The target was the DUF2283 domain-containing protein from Clostridium.

Target sequence: MLANQIKIQIPQNQLIYKYNKKYDILDIYIVNNKPMISDEILNGVYEHFDRDTDELVGISIENYKNRNECELYNVLPFKLDFDYIENNIIKNFKN

Starting binder sequence: LRRIRVRIGGVPYDLFVLSVSESGNVITYRVIDVDGDEYLLILEKIADGENPRYRARLFRLPRQ

Co-folded model of the target and the binder:
Amino acid sequence: MLANQIKIQIPQNQLIYKYNKKYDILDIYIVNNKPMISDEILNGVYEHFDRDTDELVGISIENYKNRNECELYNVLPFKLDFDYIENNIIKNFKN
Amino acid sequence: LRRIRVRIGGVPYDLFVLSVSESGNVITYRVIDVDGDEYLLILEKIADGENPRYRARLFRLPRQ
Repeated sequence: MLANQIKIQIPQNQLIYKYNKKYDILDIYIVNNKPMISDEILNGVYEHFDRDTDELVGISIENYKNRNECELYNVLPFKLDFDYIENNIIKNFKN
Repeated sequence: LRRIRVRIGGVPYDLFVLSVSESGNVITYRVIDVDGDEYLLILEKIADGENPRYRARLFRLPRQ
């Protein structure tokens, strides 16, 4: 567990968001179209690394709506803008 | 030797590839670390599509 990791700053408009409303899974990619190795860093929370370069390319969060904001901040390699996600990504998925 | 880096459970491993085999959804690397310990590194494909995802598992091999 890398709880006190230095956070990477990434502009929100450079992230690729995918939300599965049926299963409450939020996927966030820094780059797309890469084969990646997924590592579960917390139950239902994954980091995705480029298979060839080992660079961070994304994360996935299962049971997203039940997550504590502080809990995610402590384990993720970058800070999530929860207001942006709720208002622009999650809210726009009608089902 | 070809180098491969993976994180498993948040722990980084810096390994050197001795051989590679691929069968179906699984890529198997026989690898060695800097201390001379050998492992099998198993990449299992868990999702297809534009972002194929693999889960890594690492198994230490006994010496001899």

Every structure and outcome described here came from computational prediction, and none was measured.

## Round 1: N51W

N51W ranked lower than the starting design. From a binder loop, N51 had hydrogen-bonded to the target's N32 and the backbone of N33 while resting against M36. The tryptophan variant could not be placed reliably on the target. A large ring probably could not reproduce the bonds that a compact amide made with this target loop.

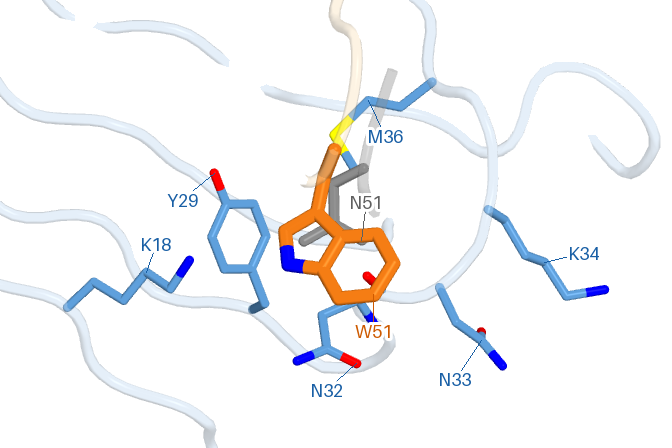
N51W beside target N32, N33 and M36, with the old side chain in gray, the new one in orange and target residues in blue. The close-ups each come from a single predicted structure, whose polar contacts are dashed; the text counts only contacts that most of the models share.

## Round 2: P12A

P12A left the ranking essentially unchanged, and the starting design remained the incumbent. Neither proline nor alanine at this spot in the binder's second strand made lasting contact with the target, which may explain the indifference.

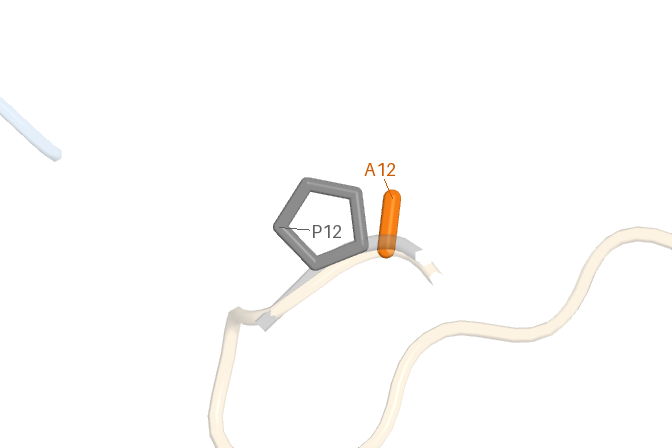
P12A, with no target residue near enough to be drawn.

## Round 3: A56K

A56K was a predicted loss. A56, in the binder's fifth strand, had only grazed the target's I37, and with lysine the binding arrangement became uncertain. Light contact need not mean spare room: a long, charged side chain may have been hard to fit beside that hydrophobic residue.

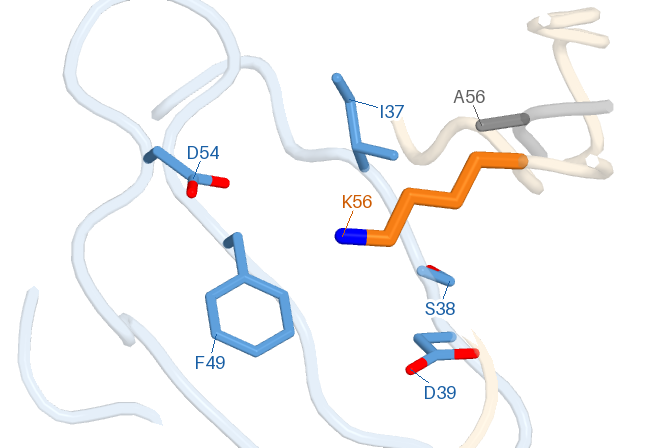
A56K near target I37, S38 and D39.

## Round 4: R5Q/R53K

R5Q/R53K scored above the starting design and became the incumbent. In the binder's first strand, Q5 lay against the target's D54, as R5 had. In the fifth strand, R53 had formed a salt bridge with target D27, hydrogen-bonded to Y29 and S60, and leaned on M36 and H48. K53 gave up the D27 and S60 links, kept the rest and also settled against the Y29 ring. This round alone could not divide the credit between the swaps.

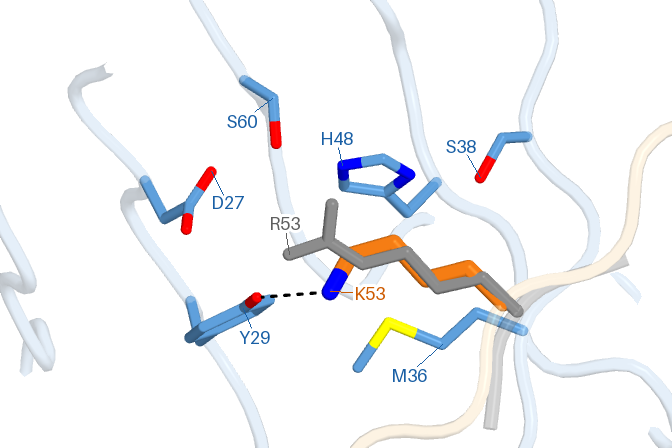
R53K among target D27, Y29, M36, H48 and S60.

## Round 5: K53R

Restoring arginine with K53R ranked lower than the incumbent. The binder regained its salt bridge to target D27 and its hydrogen bond to S60, but lost both the bond and the packing with Y29. Because binder Q5 stayed in place, this isolated a preference for lysine over arginine. The slimmer lysine may have fitted better beside the target's Y29 and H48, and a salt bridge was no guarantee of a higher rank.

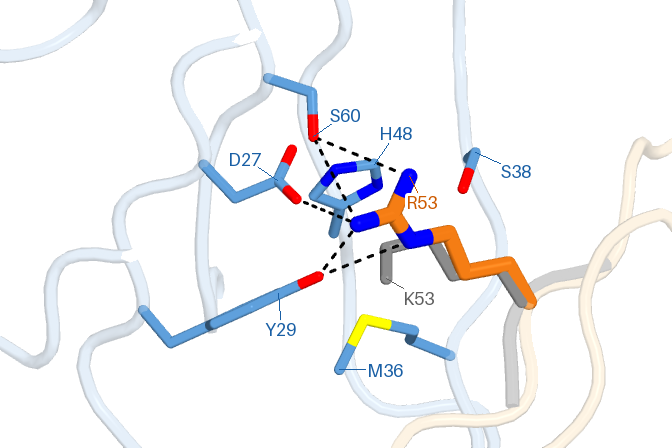
K53R with target D27, Y29, H48 and S60.

## Round 6: I8F/Y54I

I8F/Y54I brought a large predicted loss, with no dependable placement of the binder. Its I8, in the first strand, had only brushed the target's D39. Its Y54, in the fifth, had paired backbone to backbone with target M36 and S38, and had both hydrogen-bonded to and lain against R51. Isoleucine retains the backbone groups but lacks the ring and hydroxyl that suit an arginine neighbour. That was a plausible cost, though the added bulk at binder position 8 could also have mattered.

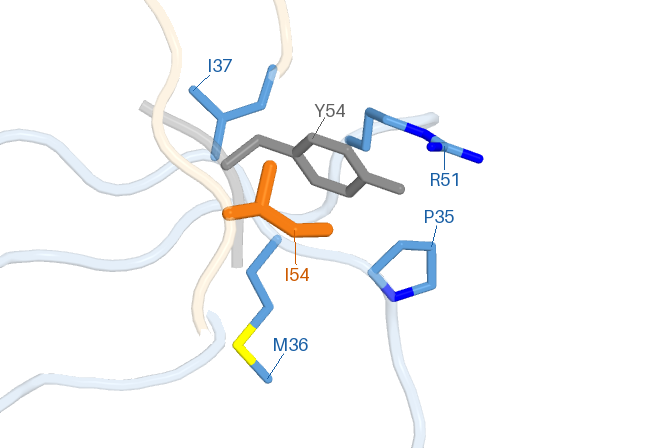
Y54I laid onto the earlier design's pose, near target M36, I37 and R51.

## Round 7: I8Y/E50Y

I8Y/E50Y fell far below the incumbent, and the model could not settle on a complex. The binder's loop residue E50 had formed a salt bridge with target K18, which an uncharged tyrosine cannot supply. Meanwhile, binder position 8 took on a bulky ring near target D39. Either change could have been responsible.

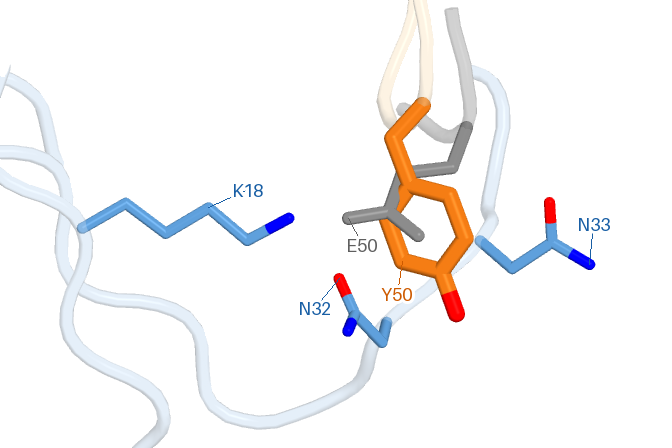
E50Y beside target K18, N32 and N33.

## Round 8: I8A/K53P

With I8A/K53P, the design ranked far lower and its position on the target was unresolved. Proline removed the lysine that had met target Y29, M36 and H48. It also lacks a backbone NH and tends to distort strands, so it may have disturbed the pairing made by its binder neighbours P52 and Y54. Shrinking binder I8 may separately have weakened the fold.

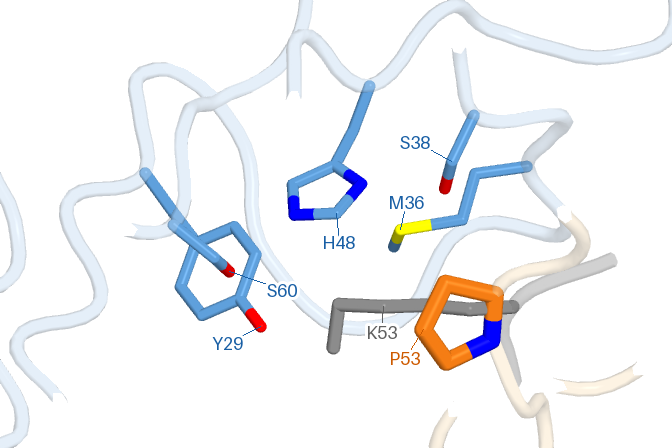
K53P near target Y29, M36 and H48.

## Round 9: R7A/A56I

The predicted loss from R7A/A56I was large, and no trustworthy complex emerged. In the incumbent, R7 of the binder's first strand had rested on target F49 and formed a salt bridge with D54, both beyond the reach of alanine. Binder A56 had lightly touched target I37 and S38, where isoleucine might have been crowded. The two effects could not be separated.

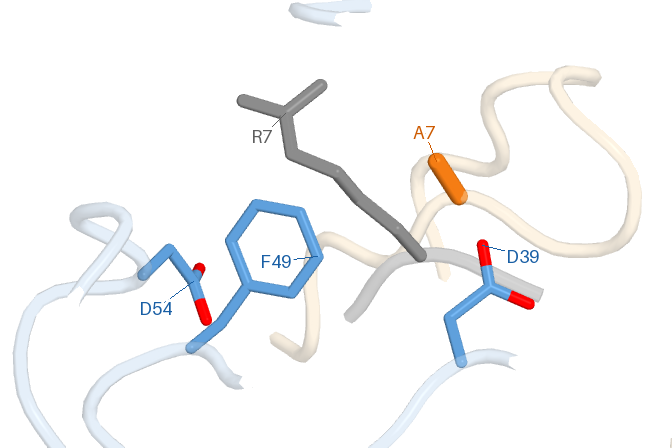
R7A with target D39, F49 and D54.

## Round 10: R7Y/K53N

R7Y/K53N scored far below the incumbent, leaving the binder without a well-defined position. Tyrosine at binder position 7 could in principle stack on target F49, but offered no charge for D54. Asparagine at binder position 53 was perhaps too short and polar to cover target Y29, M36 and H48. Neither swap was tested alone.

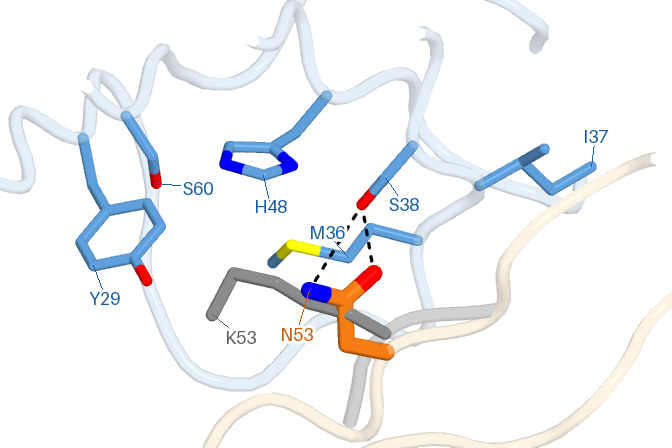
K53N among target Y29, M36 and H48.

## Round 11: K53N/Y54Q

K53N/Y54Q ranked far lower, and the predicted docking was unreliable. These adjacent fifth-strand swaps replaced the binder's lysine at target Y29 and its aromatic ring at target R51. Amides can make hydrogen bonds, but they offer less nonpolar surface, so the pair probably gave up too much packing.

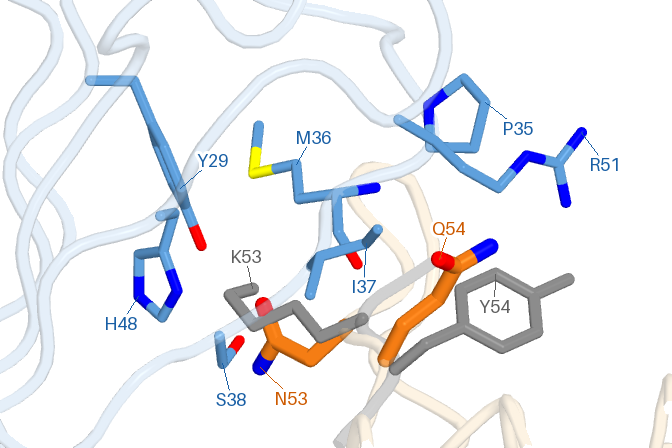
K53N/Y54Q laid onto the earlier design's pose, with target Y29, M36, H48 and R51.

## Round 12: Q5V/G9N

Q5V/G9N delivered a predicted gain and was carried forward as the incumbent. Binder V5 sat against target D54 just as Q5 had, and loop residue N9 kept the backbone hydrogen bond that G9 had made to target D39. The contacts therefore did not explain the gain. Valine favors strands and asparagine suits many turns, so either might have steadied the binder's shape.

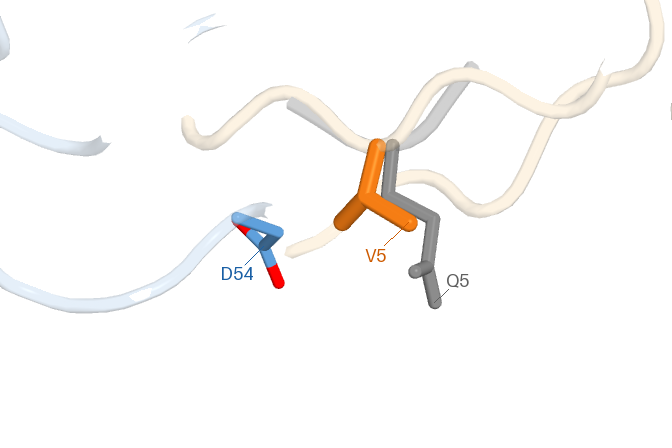
Q5V next to target D54.

## Round 13: G10A/Y54H

G10A/Y54H dropped far below the new incumbent, with no clear binding geometry. Binder G10 had hydrogen-bonded through its backbone to target D39, and its loop may have needed backbone angles that alanine adopts poorly. Histidine kept a ring at binder position 54, but a smaller one that might not have met target R51 as tyrosine did. The blame could lie with either.

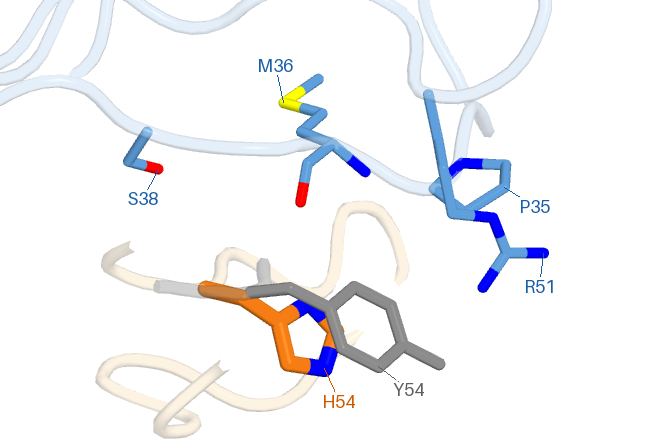
Y54H near target M36, S38 and R51.

## Round 14: I4K

I4K ranked far higher and took over as the incumbent. I4, in the binder's first strand, had made no persistent contact with the target. K4 lay along target D54, formed a salt bridge with it and hydrogen-bonded to the backbone of R51. A long, positive side chain apparently suited this acidic spot, and here the gain belonged to a single swap.

The surrounding interface shifted too. Binder V5 gained a backbone hydrogen bond to target D54, binder N9 bonded to the backbone of target E40, and binder I27 came to rest on target R51. In exchange, binder R7 lost its salt bridge to target D54, and binder K53 lost touch with target M36.

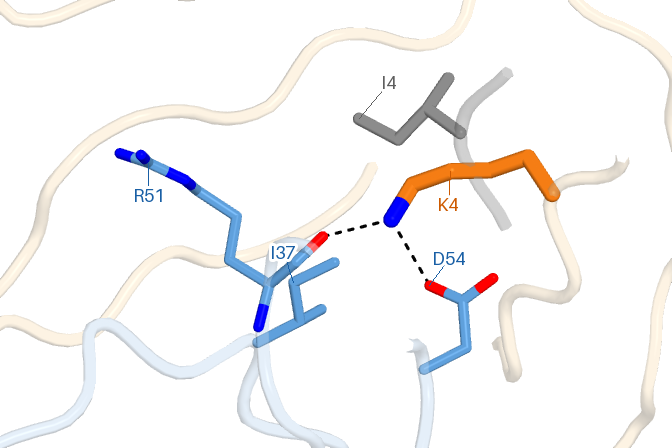
I4K with target I37, R51 and D54.

## Round 15: N9R/K53L

N9R/K53L scored about level with the incumbent and was not kept. Binder R9 preserved the backbone bond to target D39 but lost the one to E40. Binder L53 rested on target M36 in place of lysine's contacts with Y29 and H48, and binder Y54 picked up contact with target I37. New hydrophobic packing may have offset the lost bonds, although the two swaps could also have masked each other.

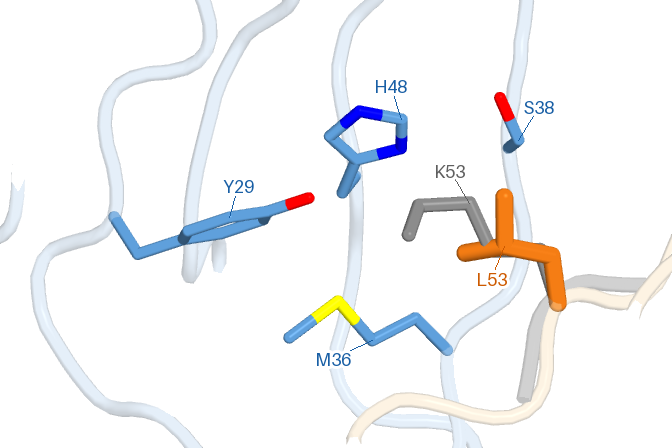
K53L among target Y29, M36 and H48.

## Round 16: I8N/L43V

A large predicted loss followed I8N/L43V, and the binder's placement became doubtful. L43, in its fourth strand, had nestled against target I37 and R51, which the shorter valine might have failed to reach. Asparagine also removed hydrophobic bulk from binder position 8. Every variant that changed I8 had fared badly despite its faint contact with target D39, hinting at a role in the fold, but each had carried a second swap.

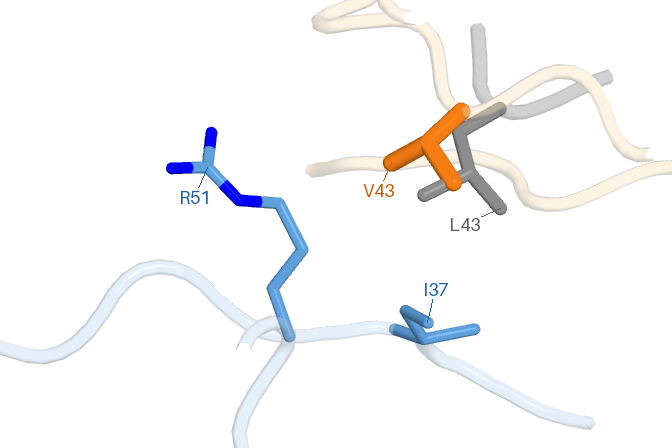
L43V laid onto the earlier design's pose, beside target I37 and R51.

## Round 17: K4H/I27S

K4H/I27S ranked lower than the incumbent. Binder H4 hydrogen-bonded to target D54, but lacked lysine's salt bridge, its packing and its bond to the R51 backbone. In the binder's third strand, S27 replaced isoleucine's packing against target R51 with a hydrogen bond. The binder's own Y29 also bonded to that arginine, and binder K53 regained target M36. These additions seemingly did not repay the lost charge pairing and packing, though neither swap was isolated.

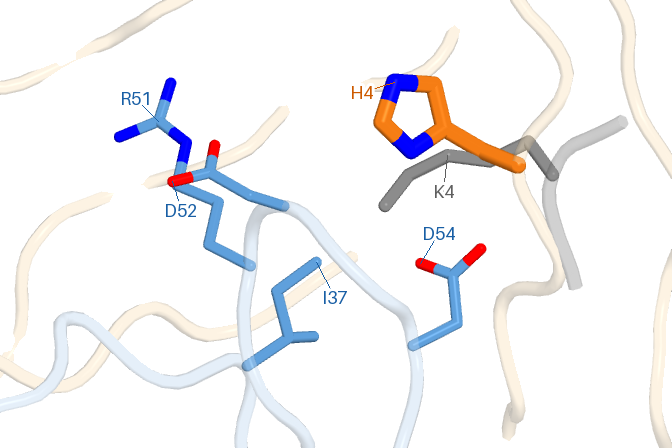
K4H near target R51 and D54.

## Round 18: L43E/A56G

L43E/A56G scored far below the incumbent and yielded no convincing complex. Glutamate at binder position 43 might have paired with target R51, but it also put a charge where leucine had covered the hydrophobic I37. Glycine at binder position 56 removed a light contact with the same target isoleucine and may have loosened the fifth strand.

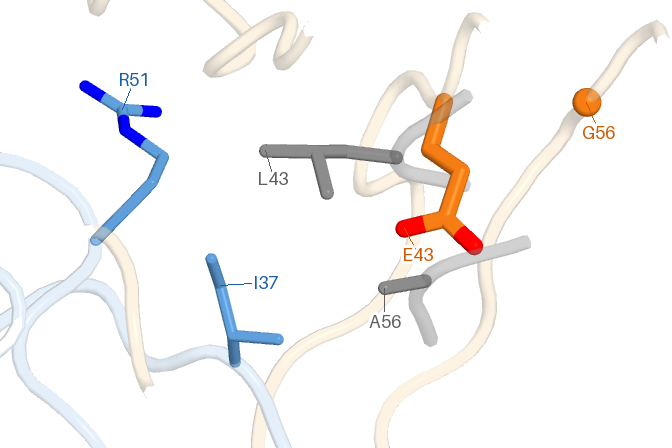
L43E/A56G laid onto the earlier design's pose, with target I37 and R51.

## The resulting design

The best design was the incumbent from round 14, which differed from the start by I4K/R5V/G9N/R53K. It ranked far higher than the starting binder, and its interface was predicted with confidence.

Final binder sequence: LRRKVVRINGVPYDLFVLSVSESGNVITYRVIDVDGDEYLLILEKIADGENPKYRARLFRLPRQ

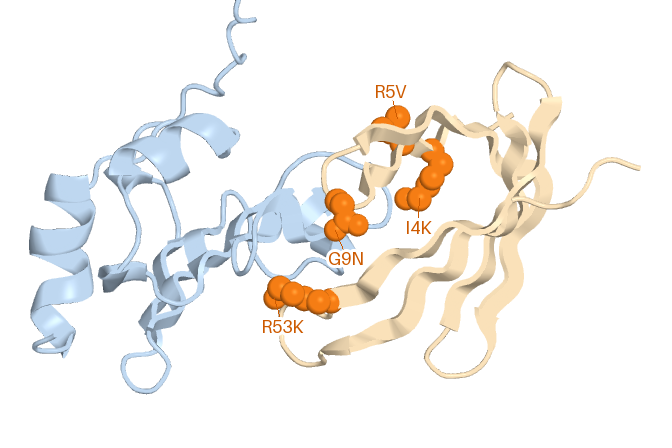
The whole final complex, with the target in pale blue, the binder in pale orange and side chains that differ from the start as orange spheres.

The predictions favored a binder that paired its backbone with target M36 and S38, through P52 and Y54, and bonded to target D39 through the backbone of N9 and G10. The clearest side-chain preference was lysine at binder position 4, reaching target D54 and the R51 backbone. At binder position 53, lysine beat arginine beside target Y29 and H48, while leucine appeared tolerable alongside N9R.

Around target I37 and R51, the favored design kept the hydrophobic binder residues I27 and L43, the aromatic Y54 and the small A56. It also kept binder R7 on target F49, the acidic binder E50 opposite target K18, and the compact, polar binder N51 at the target's N32–K34 loop.

Single swaps argued against tryptophan at binder position 51 and lysine at 56. With less certainty, because the swaps came in pairs, the predictions also discouraged proline or asparagine at binder position 53, shortening or charging L43, and replacing R7, I8, G10, E50 or Y54.